The target was a MerR-family transcriptional regulator from Hirschia, possibly a single domain of it. Its site was mostly helical, with charged side chains beside a nonpolar patch.

Target sequence: MRSYSIGELAKEFEVTPRALRFYEDKDLLHPTRNGMHRVYSYKDRGRLQLILQGKNIGFSLAEIRELLDVYNLEGPRVQMERMLERYQDQVKKLEKQRRDIDGALVQIKEHMKAINDHLAKPSKEVLLQERDRIFKNAEAAE

Starting nanobody: QVQLVESGGGLVQAEGSLRLSCLVSGDMGMYYILGWYRQAPGKQREFVARINFFVNIKYADSVRGRFTISKDNSKKTLYLQMGSLQPEDTAVYYCRLDDEDEYWGQGTQVTVSS

Residues are numbered sequentially along each chain, not by an antibody scheme. Every structure and binding effect described here was computed rather than measured.

Initially, the binder's CDR1 lay against target residues including F13, Q49 and M83, while CDR2 reached E12, E14, Q49 and L50. CDR3 faced target R2, Y42 and R45.

Binding was first examined for Y31→N + E102→D, and the prediction was a gain over the starting design. In CDR1, Y31 had rested against target G46 and Y71 and hydrogen-bonded to Q79. The smaller N31 instead bonded to target R45, Q49 and the backbone of Y42 and G46, as suits an amide that both donates and accepts hydrogen bonds. CDR3 position 102 only grazed target R2 either way, so N31 was the likelier cause, though it was not tested alone. Both substitutions were carried forward.

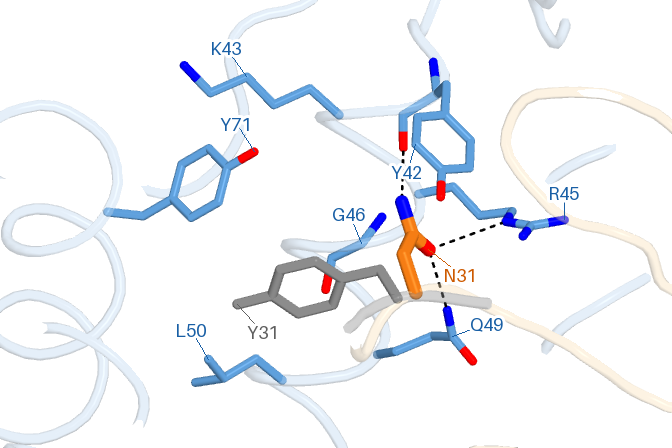
Binder Y31→N, with the old side chain gray, the new one orange, and target residues including Y42, R45, G46 and Q49 blue. In every panel, a dashed line is a polar contact in that particular model; only those that persist from model to model count as bonds in the text.

The computed binding call for K58→Y was no appreciable change. This CDR2 lysine had formed a salt bridge with target E14, whereas tyrosine lay against F13 and E14. Binder R50 also lost its salt bridge to target E12. Added packing may have offset the lost charge pairs, and K58 stayed.

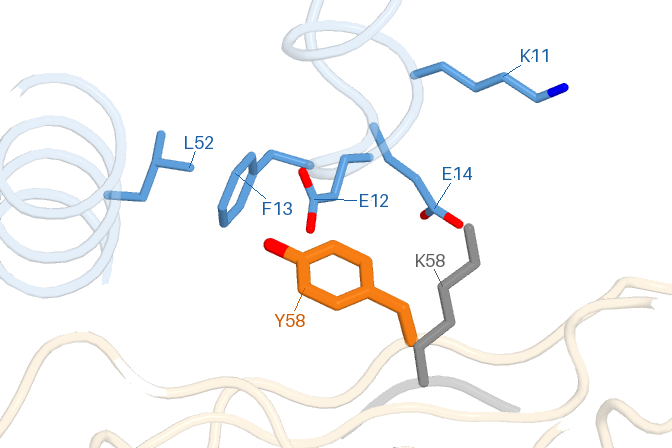
Binder K58→Y beside target E12, F13 and E14.

With E100→I, recognition of the target was predicted to deteriorate. Isoleucine still touched target Y42, but the hydrogen bond from the CDR3 backbone to that tyrosine disappeared. The β-branched side chain may have shifted the loop.

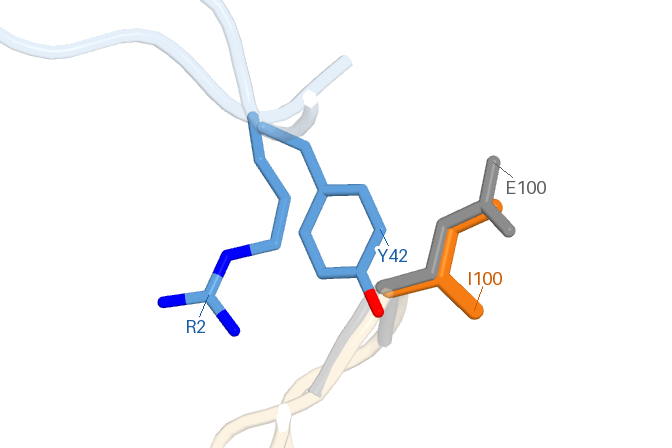
Binder E100→I with target R2 and Y42.

The binder bearing M30→V + N31→T was expected to stick less well than the running best. In CDR1, valine preserved the contacts with target M80 and M83, but threonine reproduced none of asparagine's side-chain hydrogen bonds. That suggested position 31 as the cause, although the substitutions were not separated.

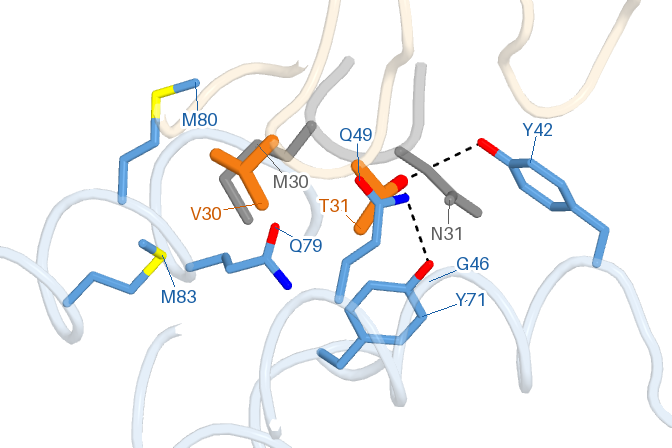
Binder M30→V + N31→T near target G46, Q49, M80 and M83.

When D98→Y was examined, the result was a large predicted loss of binding. The CDR3 aspartate had paired with both R2 and R45 of the target. Tyrosine hydrogen-bonded to target Y4 and leaned on R45, but a neutral ring apparently could not replace the salt bridges. Binder N31 also lost hydrogen bonds.

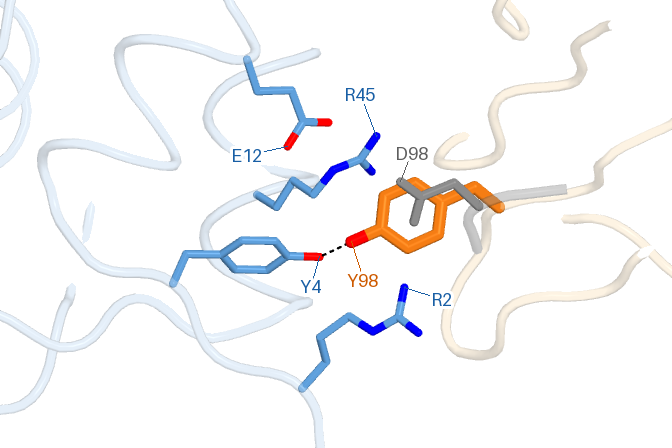
Binder D98→Y among target R2, Y4, E12 and R45.

The modelled binding call for D98→K was a large loss. Lysine put a positive charge where the target's arginines had met a negative one, and it scarcely reached E12 and R45. The network around binder N31 frayed again. Both replacements thus pointed to a need for negative charge here.

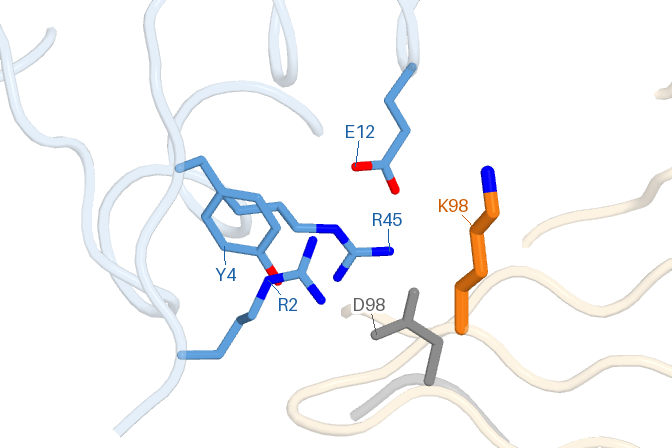
Binder D98→K among target R2, Y4, E12 and R45.

With F54→D, predicted recognition deteriorated sharply. The CDR2 phenylalanine had nestled against target Q49, L50, Q53 and M83. Aspartate found no stable contact, and the binder adopted a different pose, probably because burying a carboxylate against leucine and methionine is costly.

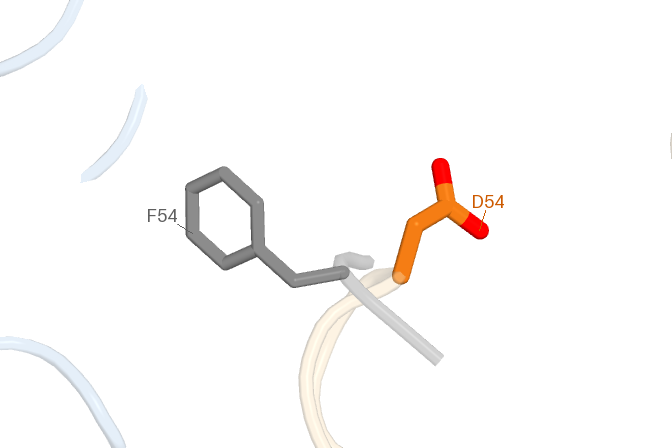
Binder F54→D, with the earlier binder superimposed on the variant's pose.

The binder bearing D99→L was predicted to stick about as well as the running best. This CDR3 position lost its hydrogen bond to target Y42 but kept the one from its backbone to R2, suggesting that the aspartate side chain was dispensable. Leucine was not adopted.

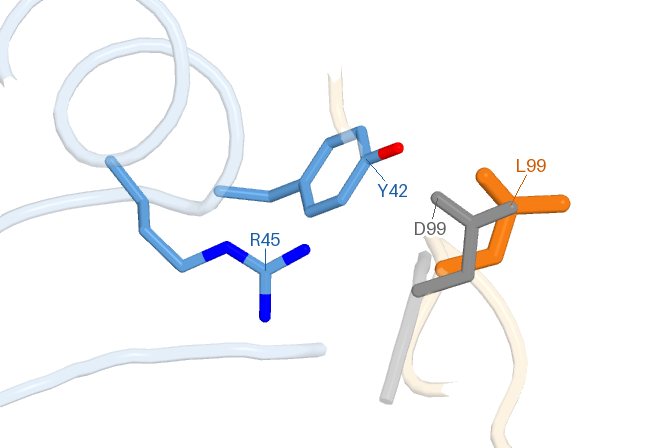
Binder D99→L near target Y42 and R45.

Examination of Y32→H + I33→P gave a large loss in predicted binding. In CDR1, I33 had contacted target F13, R45 and Q49, while Y32 only brushed the site. The variant could not be placed reliably on the target. Proline might have distorted the backbone, but either substitution could have been responsible.

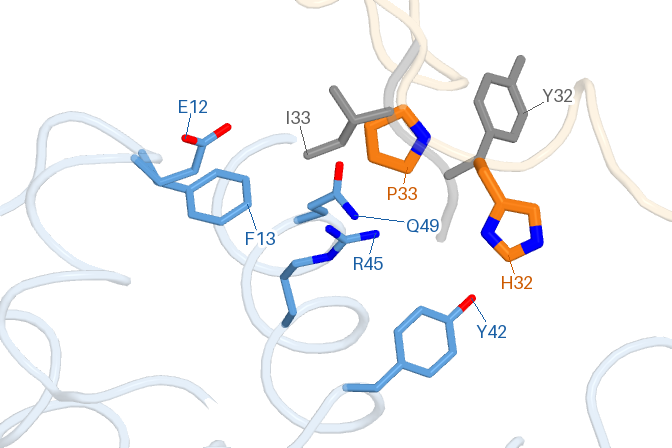
Binder Y32→H + I33→P, overlaid on the earlier pose near target F13, R45 and Q49.

For E100→D, the computed binding call was a large loss. Aspartate retained the charge and the contact with target Y42, yet lost the backbone hydrogen bond to it. Side-chain length seemed to matter, although the contacts did not explain so steep a drop.

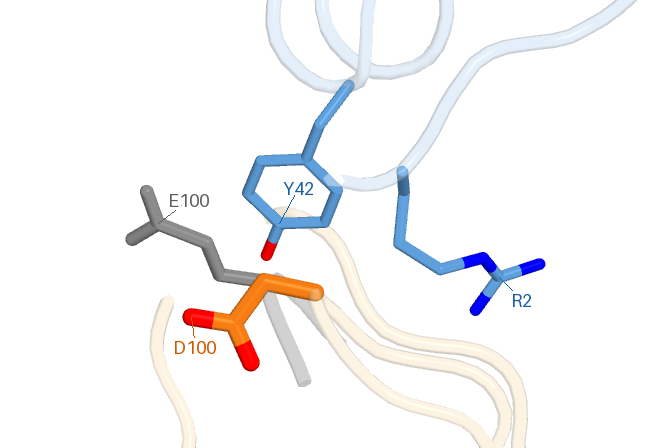
Binder E100→D with target R2 and Y42.

With N31→W, recognition was expected to worsen. Tryptophan spread across target Y42, G46, L50, Y71 and Q79 but gave up the amide's hydrogen bonds. As the threonine variant had suggested, this spot appeared to reward polar fit more than packing.

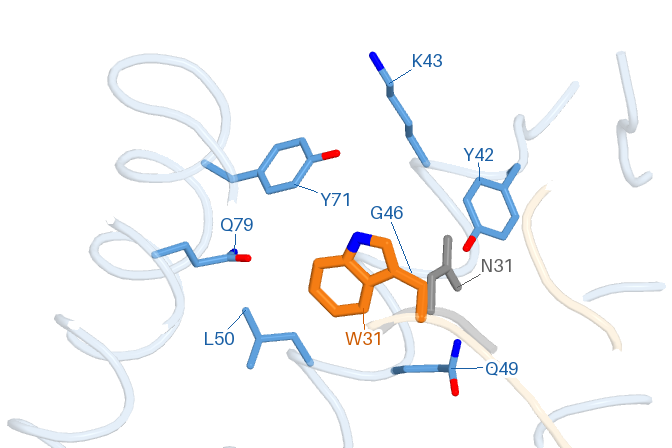
Binder N31→W among target Y42, G46, L50, Y71 and Q79.

The binder bearing E100→T + D102→E was predicted to stick far worse than the running best. No dependable pose emerged, so new contacts could not be assigned. Since position 102 merely regained its original residue at the edge of the site, suspicion fell on the loss of E100 and its hold on target Y42.

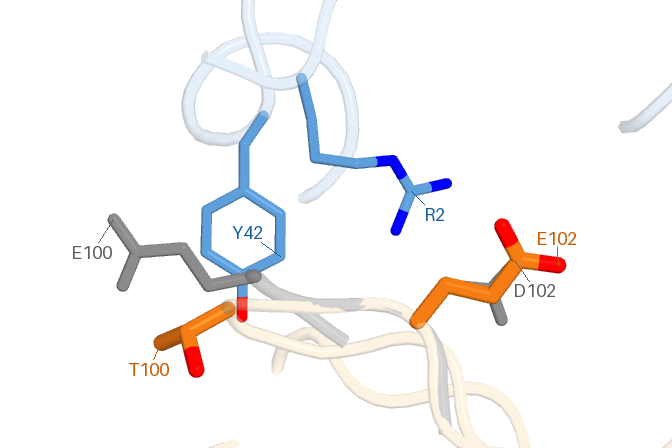
Binder E100→T + D102→E, overlaid on the earlier pose beside target R2 and Y42.

Binding was next examined for I33→L, and the prediction was a gain over the running best. Leucine remained against target F13 and R45 while trading Q49 for E12, and the backbone of binder N31 bonded to target Y42 in place of Q49. Moving the side-chain branch outward may have improved the fit. L33 was carried forward.

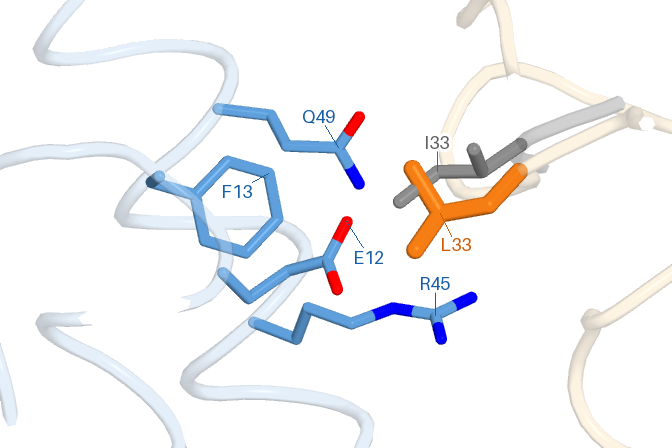
Binder I33→L among target E12, F13, R45 and Q49.

The modelled binding call for L33→N + K58→R was a large loss. N33 hydrogen-bonded to target E12 but surrendered leucine's packing. Position 58, by then bonded to the backbone of target K11, switched to that of F13 and formed a salt bridge with E14. Binder N31, R50 and E100 all lost polar contacts. Removing the nonpolar side chain at 33 plausibly outweighed the new bonds, but neither substitution was isolated.

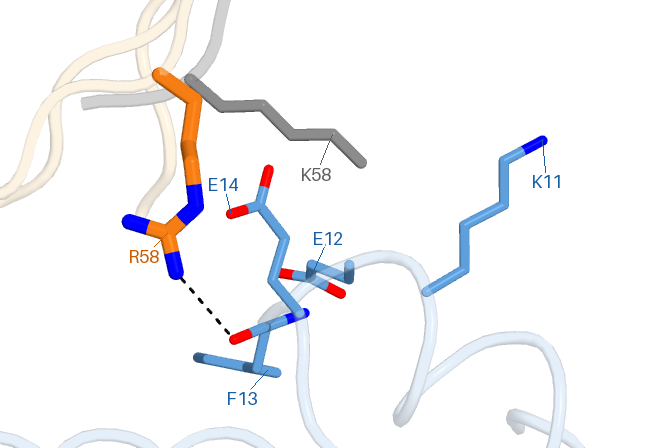
Binder K58→R beside target K11, E12, F13 and E14.

With Y32→A, recognition was predicted to deteriorate severely. Although the tyrosine had hardly met target R45 and Q49, its removal left the pose uncertain. The ring may support CDR1 from within the nanobody, which would also fit the earlier variant containing H32.

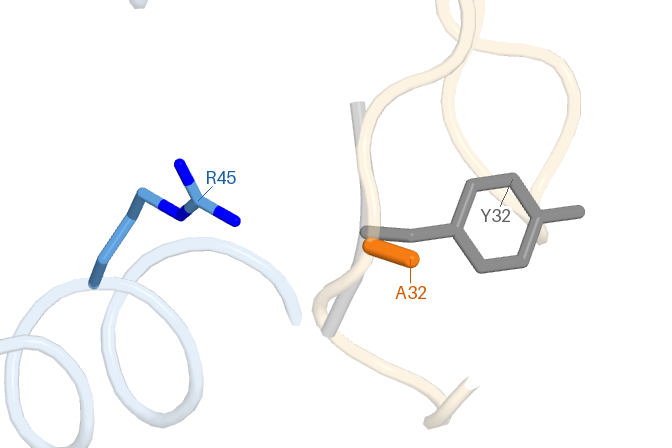
Binder Y32→A, overlaid on the earlier pose near target R45.

The binder bearing E100→Q was expected to stick far less well than the running best. Glutamine has glutamate's length without its charge, and no trustworthy pose was found. Taken with the other replacements, this implied that both properties mattered, for reasons the contact with target Y42 did not fully reveal.

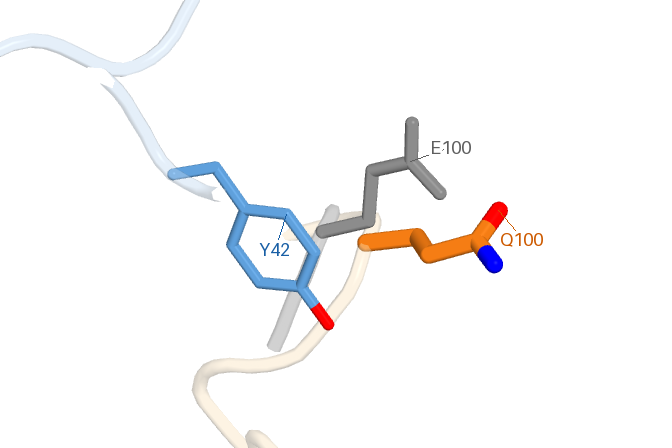
Binder E100→Q, overlaid on the earlier pose near target Y42.

When D99→G was examined, the result was a predicted gain in binding. Like leucine, glycine kept the backbone bond to target R2 and lost the bond to Y42. Binder N31 also lost its bond to the backbone of target G46, so the contacts did not explain the gain. Glycine's conformational freedom may have eased strain in CDR3, and it was kept.

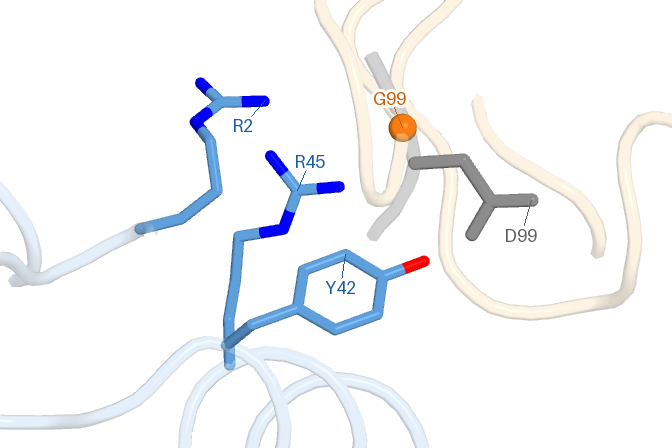
Binder D99→G near target R2, Y42 and R45.

The best design overall carried Y31→N + I33→L + D99→G + E102→D. It was predicted to bind far better than the starting nanobody, with a confidently modelled interface.

Final sequence: QVQLVESGGGLVQAEGSLRLSCLVSGDMGMNYLLGWYRQAPGKQREFVARINFFVNIKYADSVRGRFTISKDNSKKTLYLQMGSLQPEDTAVYYCRLDGEDDYWGQGTQVTVSS

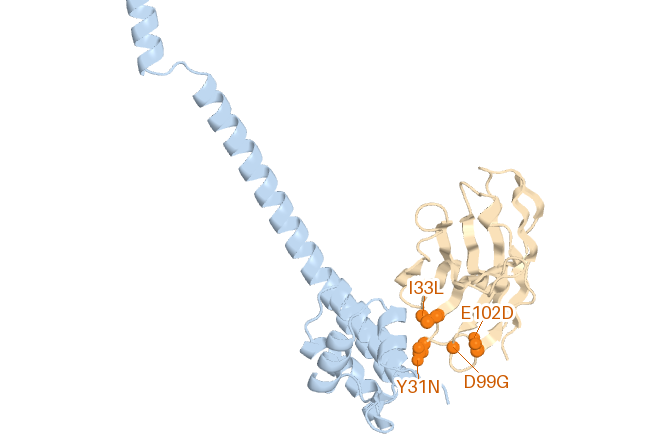
The final complex, with the target pale blue, the binder pale orange and side chains that differ from the start as orange spheres.

For this target, the predictions favored a compact amide at binder position 31 to bond with target Y42, R45 and Q49, and an acid at 98 to pair with target R2 and R45. Nonpolar contact was best supplied by leucine at 33, against target F13, and phenylalanine at 54, against target L50 and M83. In CDR3, glycine was preferred at 99 and glutamate specifically at 100, while CDR2 position 58 tolerated lysine or tyrosine. The predictions argued against trading the hydrogen bonds at 31 for bulk, placing an acid at 54, removing the negative charge at 98 or 100, or trimming binder Y32 simply because it made little contact.